# Side-chain requirements for a minibinder against an Omnitrophota RNA-binding protein

The site on this RNA-binding protein from unclassified Candidatus Omnitrophota poses a problem of mixed chemistry. Nonpolar side chains lie among hydroxyl groups, backbone amides and charges of both signs, and a binder must cover the former without leaving the latter buried and unpaired. The binder here is a helical, 94-residue minibinder, and the target sequence may be one domain of a larger protein.

Target: MPIIIDGWNLIRSGESDIDDIEEESIESAKKLISYLKTFQETHKDAITVVFDSSREYLDLNHDNNTALSVVPARNADEYIKKYVDEIPERQRRNLRVVSSDNDIYYYAKKSYAAPIKSEEFWHKLKFKPNRHNKLKP

Starting binder: GGGGEPVSAAEFERLVREAQAEMIRVYREKGLDLERAARIFPVAKSFMASAYSEENSAEVARYFRAFHAALVNESKEAALKVLDEFLDEFYGRQ

Structure prediction before any mutation:
């Protein structure tokens, strides 16, 4: 199922594994993208990560992968809300929306999408115990 | 099942990339509302990419081609109708 992510909110959230103190740095965005690509190795979910940016340098990182979209937007909140709005209402339950910003979270909930708090999503990104390749038949 | 020829992951990726470039070119050339099309295209891409597998590749690619053709040759509303039909087939009958 597809996932849309409030990028800076996820990076700055309380459970974030990204400790970069420089606000909204390209290095922090690249770290998040690396976590998302690792997540996709075991999860078939297409991901759109939206970065609130007045700069175009994020396009330079990019990734033209059909499963992972990195979107610079002048207003990430507005981009995410309009993305939800373009989905037929009865189908919105099939979209996961990642943010701990209450405005985005409750907009997704009221729109019948599936909001996830950024802290909860970090548990999914970080929690990969080594029970996979080691199991025997 | 699926009908038609399988479409590899690399071919599907090329299909999506080429479709996005064509949408941008056509909408700019015709003076159409690219801002709105640019909101719809990523939505359809994300849902179809999430559904894609080797087993269903021909059917997913057929829906994506129909979505793109509607968006470029008809209207945003026609493209959204194709998306809604795709979502019913792959995500929603619940």
């Amino acid at each position: 199922m597809p996932i849309i992510i409030d990028g800076w909110n996820l990076i700055r959230s309380g459970e974030s594994d990204i400790d970069d103190i420089e606000e909204e740095s390209i290095e922090s965005a690249k770290k998040l993208i690396s976590y998302l690509k690792t997540f996709q190795e075991t999860h078939k979910d297409a991901i759109t990560v939206v970065f609130d940016s007045s700069r175009e340098y994020l396009d330079l990182n990019h990734d033209n992968n059909t499963a992972l979209s990195v979107v610079p937007a002048r207003n990430a909140d507005e981009y995410i809300k309009k993305y939800v709005d373009e989905i037929p209402e009865r189908q919105r339950r099939n979209l996961r929306v990642v943010s701990s910003d209450n405005d985005i979270y409750y907009y997704a909930k009221k729109s019948y999408a599936a909001p996830i708090k950024s802290e909860e999503f970090w548990h999914k990104l970080k929690f990969k115990p080594n029970r996979h390749n080691k199991l025997k038949p | 099942g699926g009908g038609g020829e399988p479409v590899s992951a690399a071919e599907f990726e090329r299909l999506v990339r080429e479709a996005q470039a064509e949408m941008i070119r056509v909408y700019r050339e015709k003076g159409l509302d690219l801002e709105r099309a640019a909101r719809i295209f990523p939505v359809a891409k994300s849902f179809m990419a999430s559904a894609y597998s080797e087993e269903n590749s021909a059917e997913v690619a057929r829906y994506f081609r129909a979505f793109h053709a509607a968006l470029v040759n008809e209207s945003k509303e026609a493209a959204l109708k194709v998306l809604d039909e795709f979502l019913d087939e792959f995500y929603g009958r619940q």

All structures are computer models, and every effect on binding is predicted from them rather than measured. Each candidate is built on and compared with the working design, the best sequence so far. Residues belong to the binder unless assigned to the target.

## 1. F47→T

The F47→T variant is predicted to lose much of its affinity. On helix 2, F47 rests against target P2, I87 and N94, whereas threonine only grazes target P2 and A46. The binder shifts, and S46 loses its hydrogen bonds to target T48 and Y83. The ring probably fills a largely nonpolar recess that threonine cannot span.

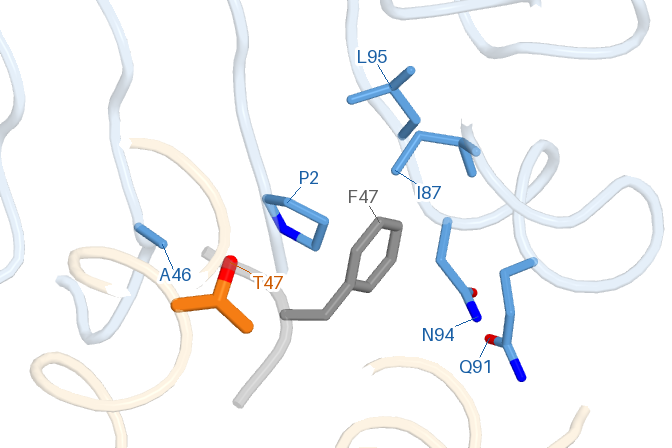
F47→T beside target P2, A46, I87 and N94, with the old side chain gray, the new one orange and target residues blue. Dashes in these pictures mark polar contacts in a single prediction; the text follows the consensus of the predictions, so the two can differ.

## 2. V43→I

V43→I, on helix 2, strengthens predicted binding. Isoleucine keeps valine's contacts with target Y83 and I87 and also reaches target E86. Although S46 loses its bond to target Y83, the A38 backbone gains one to target Y79, and K45 bonds to the backbone of target L68. The extra carbon plausibly improves the fit, and this candidate becomes the working design.

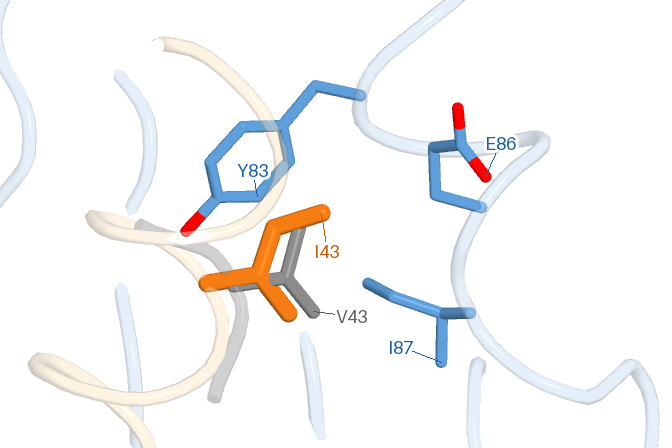
V43→I with target Y83, E86 and I87.

## 3. R36→A/R39→H/K45→L/A51→I

The sequence containing R36→A/R39→H/K45→L/A51→I is expected to bind far more loosely. Both arginine salt bridges to target E86 disappear, although K76 forms a replacement. Leucine cannot make the hydrogen bonds of K45 to target S69 and the nearby backbone, and I51 finds no lasting partner. These polar losses may matter, but their shares cannot be separated.

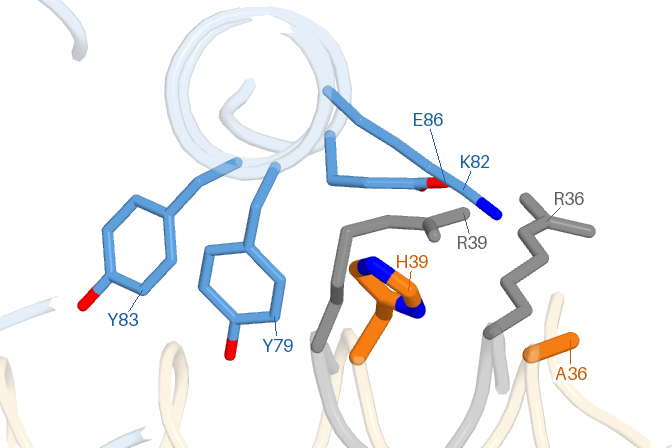
R39→H and R36→A with target Y79, K82, Y83 and E86.

## 4. S46→I

Swapped into the working design, S46→I severely impairs modelled binding. Serine hydrogen-bonds to target T48 on a strand, and isoleucine trades that bond for contact with target P2 and A46. The likely cost is a bulky nonpolar group beside a hydroxyl that has lost its partner.

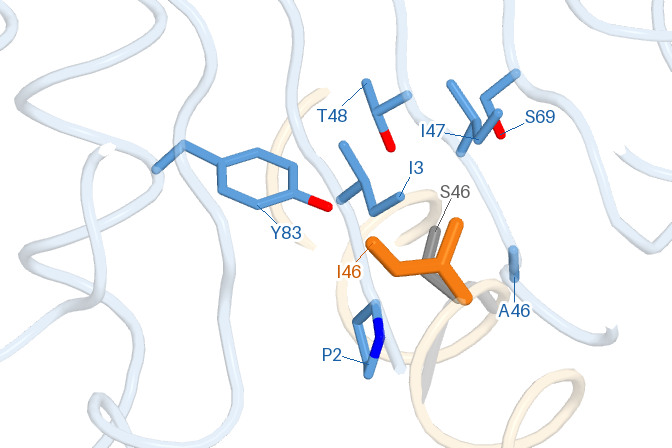
S46→I with target P2, A46, T48 and Y83.

## 5. R36→N/K45→F/D84→A/L87→F

The R36→N/K45→F/D84→A/L87→F variant shows a large predicted loss of affinity. F45 lies against target T66 and A67 but gives up the lysine's hydrogen bonds. R36 and D84 no longer supply salt bridges to target E86 and R90, respectively, while F87 merely retains leucine's partners, target P88 and Q91. Aromatic contact apparently does not offset the combined polar losses.

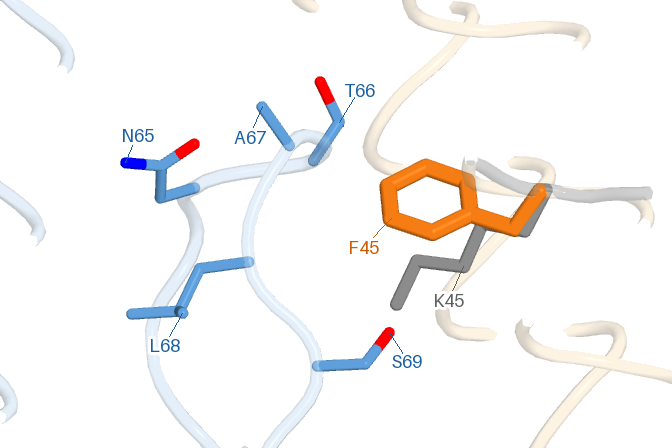
K45→F with target N65, T66, A67, L68 and S69.

## 6. E13→G/P42→L/S46→F/F47→T

Together, E13→G/P42→L/S46→F/F47→T greatly weaken predicted binding, and the binder moves. F46 meets target A46 and I47 instead of bonding to target T48. T47 bonds to target Q91 but abandons the recess, and positions 13 and 42 make only glancing contact before and after. A ring at 46 does not appear to replace the one at 47.

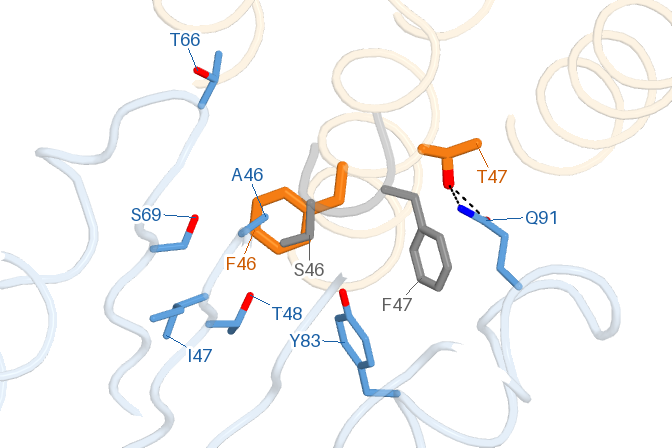
S46→F and F47→T with target A46, I47, T48 and Q91.

## 7. L80→F

With L80→F, the binder is computed to hold the target more loosely. Leucine on helix 4 only brushes target E86. Phenylalanine presses against it, while I40 loses its own contact there, so the ring may displace a useful neighbour.

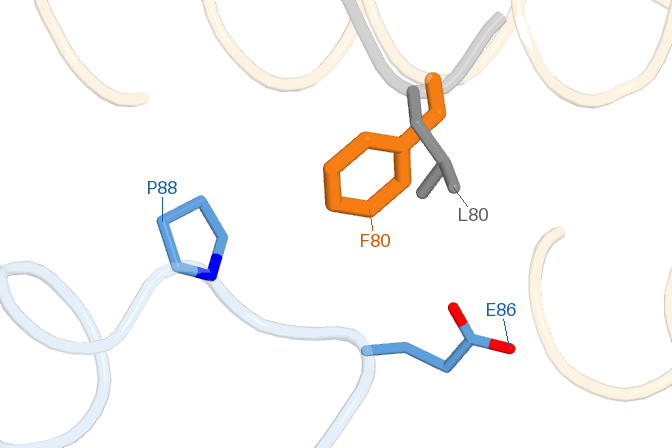
L80→F with target E86 and P88.

## 8. V16→A/A38→L/F47→Y/A49→I

Introducing V16→A/A38→L/F47→Y/A49→I sharply impairs predicted binding. Y47 retains target P2 and I87 but loses target N94, and position 38 loses its backbone bond to target Y79. I49 spreads over target A46, T66 and A67, while F12, K45 and the shortened residue 16 lose touch with target T66. Crowding at that loop and the added hydroxyl at 47 are both possible causes.

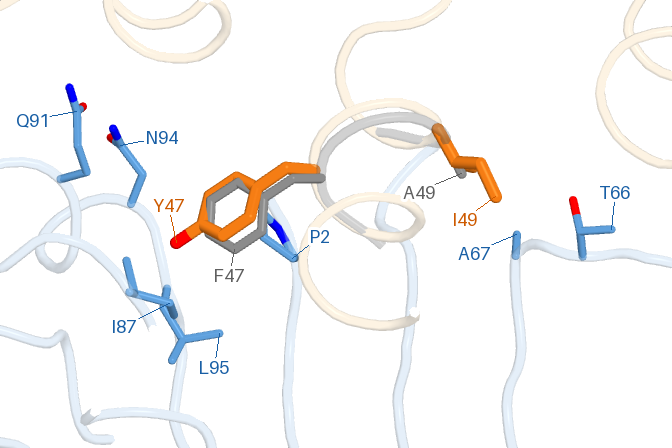
F47→Y and A49→I with target P2, T66, A67, I87 and N94.

## 9. R39→N/P42→K/S46→Q/L80→R

The R39→N/P42→K/S46→Q/L80→R variant loses predicted affinity by a wide margin. Q46 bonds to target T48, Y83 and nearby backbone, and R80 pairs with target E86. However, N39 gives up a salt bridge to that glutamate and most contact with target Y79 and K82, and K42, like proline, only skims the surface. The new polar bonds do not rescue this combination.

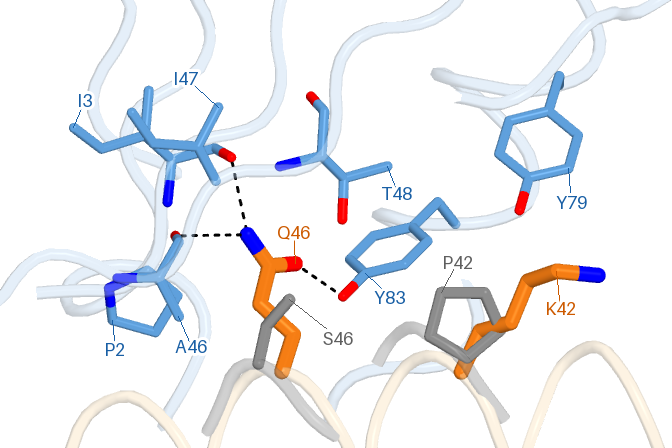
S46→Q and P42→K with target P2, I3, A46, T48, Y79 and Y83.

## 10. L80→R

L80→R alone weakens binding in the model. Arginine replaces a faint contact with a salt bridge and a backbone hydrogen bond to target E86, but R36 loses its bridge to the same residue. As with phenylalanine, a larger side chain here seems to compete with helix 2 for the glutamate.

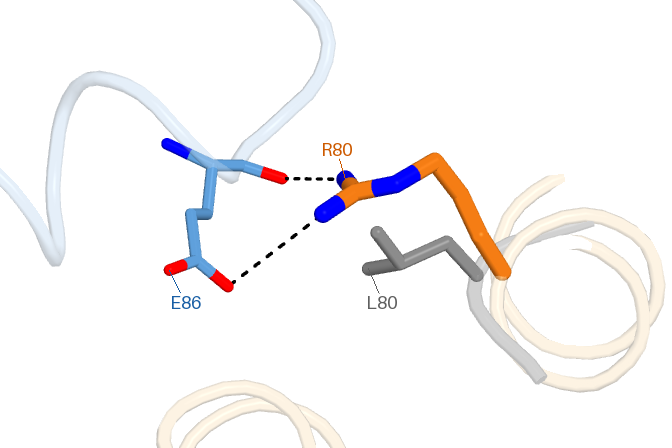
L80→R with target E86.

## 11. Y52→V

The sequence containing Y52→V is predicted to bind about as tightly as before. The backbone hydrogen bond from this loop position to target K44 disappears, which suggests that it contributes little. The substitution is not retained.

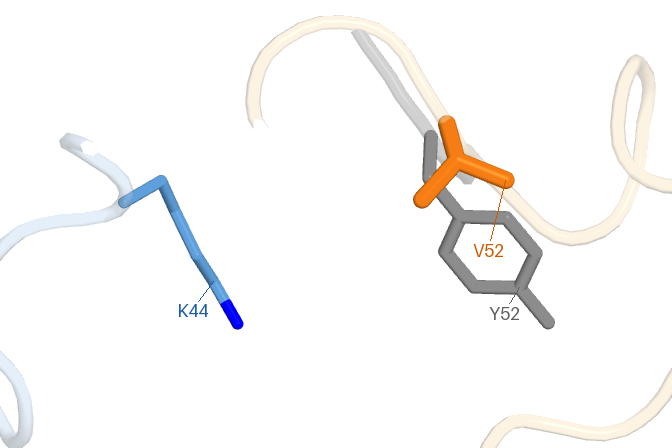
Y52→V with target K44.

## 12. A9→K/R39→I/S46→D/L87→A

Placed in the working design, A9→K/R39→I/S46→D/L87→A boosts predicted binding. I39 lies across target K82, Y83 and E86, giving up a salt bridge but removing a positive charge next to target K82. D46 keeps the bond to target T48 and adds one to target Y83, consistent with a carboxylate accepting from both hydroxyls.

On helix 1, K9 only grazes target T66, while E13 gains hydrogen bonds to it. A87 keeps contact with target Q91 but not P88. No substitution can be credited alone, and all four pass into the working design.

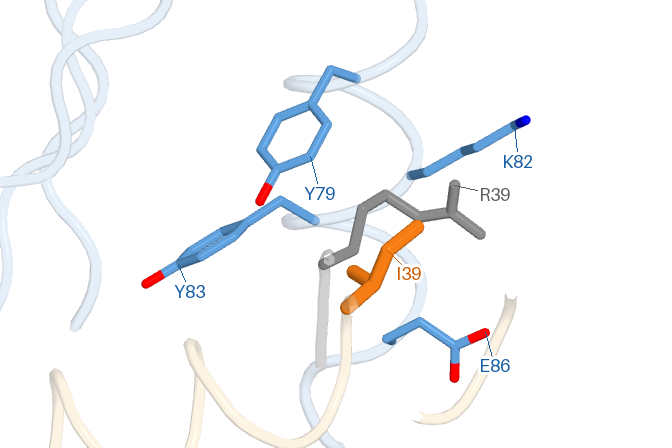
R39→I with target Y79, K82, Y83 and E86.

## 13. I40→V/K45→R/D46→L/F47→N

The I40→V/K45→R/D46→L/F47→N variant suffers a large predicted loss of affinity, and the model cannot place it reliably. Its new contacts are therefore unknown. Leucine cannot reproduce the bonds of D46 to target T48 and Y83, and asparagine lacks the nonpolar ring of F47, although the two conservative changes may also contribute.

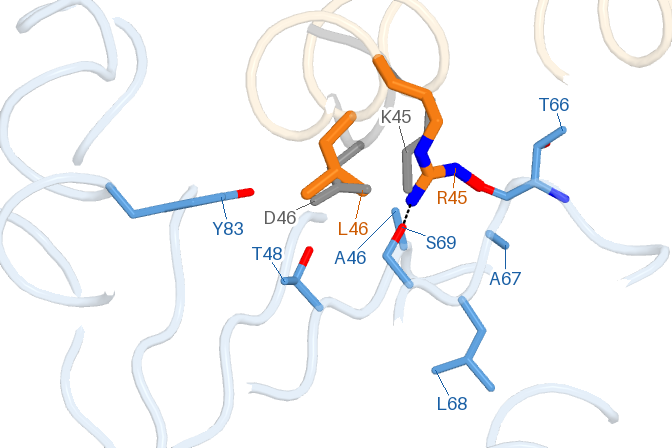
D46→L and K45→R with target T48, T66, S69 and Y83.

## 14. R36→N/A49→G/S50→K/Y52→K

R36→N/A49→G/S50→K/Y52→K weakens predicted binding drastically and leaves the binding geometry uncertain. In the working design, R36 pairs with target E86, A49 touches target T66, and S50 meets target M1 and bonds to the backbone of target A46. Glycine may loosen the helix and lysine may be too long at 50, but neither is tested alone.

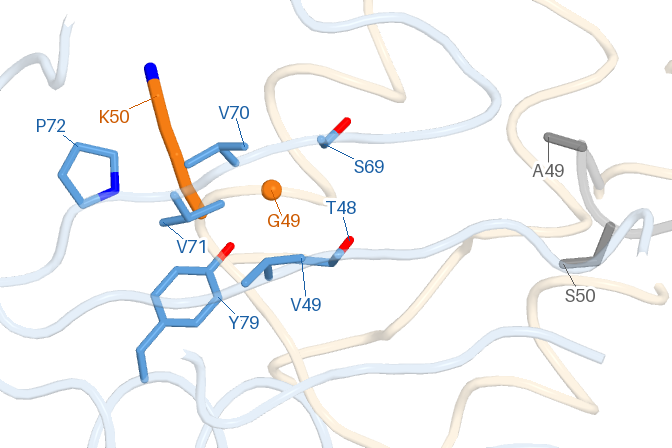
S50→K and A49→G, laid onto the earlier design's pose, with target T48, V49, S69 and V70.

## 15. R36→K

With R36→K, predicted binding is about as tight as before. Lysine preserves both the close contact and the salt bridge with target E86, suggesting that either long cation serves. The working design keeps arginine.

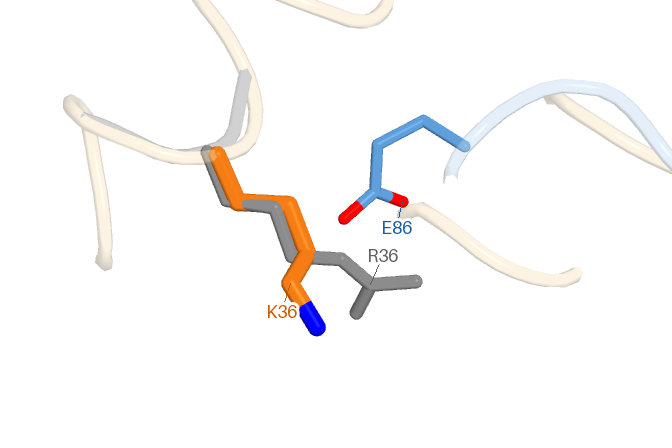
R36→K with target E86.

## 16. K45→S

Swapped in alone, K45→S severely impairs predicted binding, and no dependable arrangement of the complex emerges. Lysine lies along target T66 and hydrogen-bonds to target S69. Serine is polar but probably too short to do both jobs.

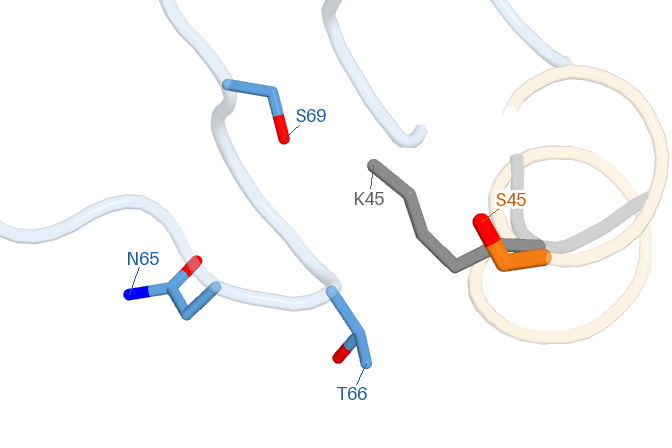
K45→S, laid onto the earlier design's pose, with target N65, T66 and S69.

## 17. I39→F/I40→R/Y91→H/G92→E

The I39→F/I40→R/Y91→H/G92→E variant is expected to lose much of its affinity. F39 contacts target Y79 in place of Y83, and R40 turns a nonpolar contact with target E86 into a salt bridge. H91 loses the tyrosine's contact with target M1 and only brushes target N94, while E92 has no stable partner. Poorer shape matching in either region could be responsible.

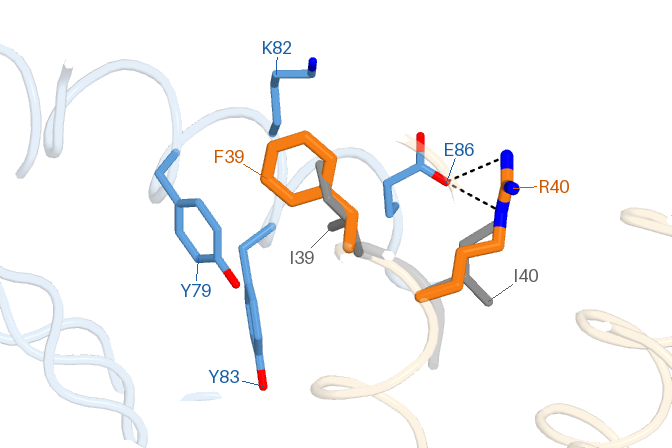
I39→F and I40→R with target Y79, K82, Y83 and E86.

## 18. D84→E

D84→E, on helix 4, leaves predicted binding essentially as it is. Glutamate keeps the contact with target P88 and the salt bridge to target R90 but drops the hydrogen bonds to target Q91, which therefore seem dispensable at this position. Aspartate is kept.

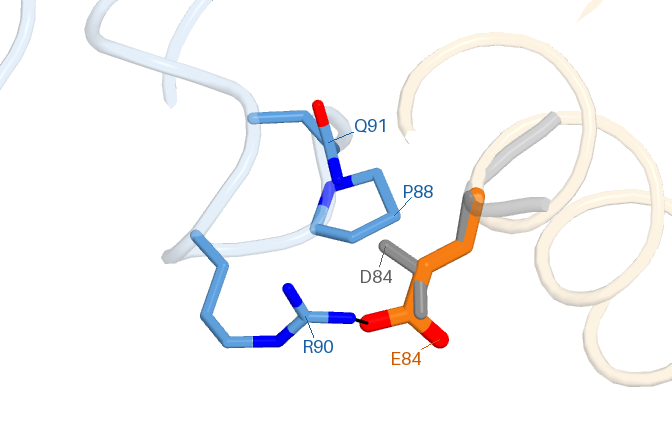
D84→E with target P88, R90 and Q91.

## 19. A87→P

The sequence containing A87→P is computed to bind with little change in tightness. Proline loses alanine's contact with target Q91, while F47 and L83 pick that residue up. This may compensate, although the contacts do not clearly explain why proline is tolerated within helix 4. The substitution is not adopted.

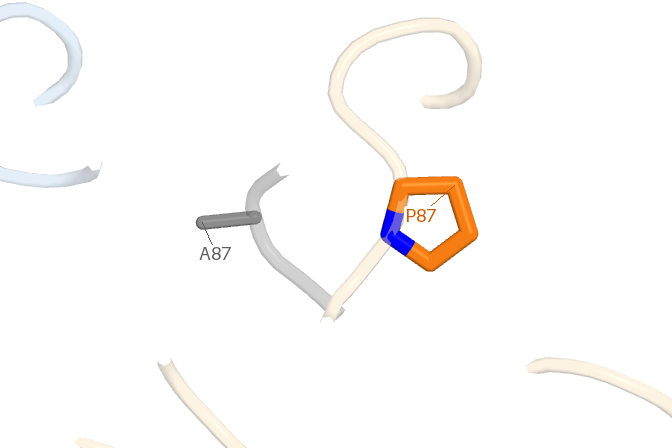
A87→P, with the old binder laid onto the new pose and no target residue close enough to be drawn.

## The resulting design

The best design is candidate 12, which carries A9→K/R39→I/V43→I/S46→D/L87→A relative to the start. It is predicted to bind far better than the starting sequence, and its interface is modelled with confidence.

Final binder: GGGGEPVSKAEFERLVREAQAEMIRVYREKGLDLERAAIIFPIAKDFMASAYSEENSAEVARYFRAFHAALVNESKEAALKVLDEFADEFYGRQ

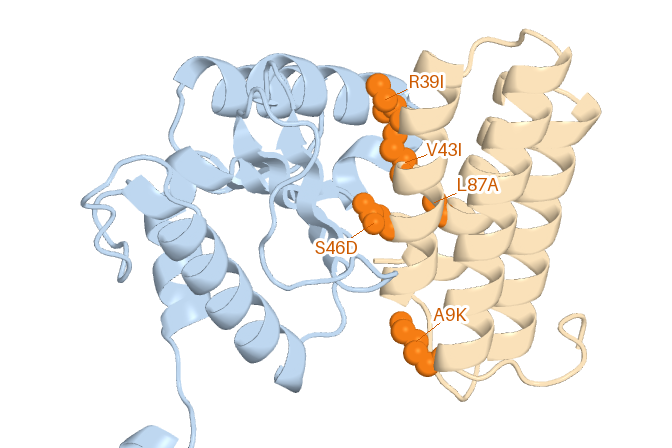
The final complex, with the target pale blue, the binder pale orange and the side chains that differ from the start as orange spheres.

## What the predictions favor

Helix 2 carries the core of the interface, and single substitutions give the clearest evidence there. The predictions favor phenylalanine at 47 against target P2, I87 and N94, isoleucine at 43 against target Y83, E86 and I87, and lysine at 45 reaching past target T66 to S69. Position 46 appears to need a small hydrogen-bonding group facing target T48. Aspartate there and isoleucine at 39 are favored, though only as part of a combined change.

Around this core, arginine or lysine at 36 pairs with target E86, and aspartate or glutamate at 84 pairs with target R90. The final model also places F12, E13, V16 and A49 against target T66, D88 against target R90 and Q91, and S50 and Y91 against target M1, though none is tested alone. Positions 52 and 87 tolerate the single changes tried.

The predictions argue against shortening 45 or 47, placing nonpolar bulk at 46, and enlarging L80. Around target E86 in particular, an added contact or salt bridge can displace an existing one and lower predicted affinity.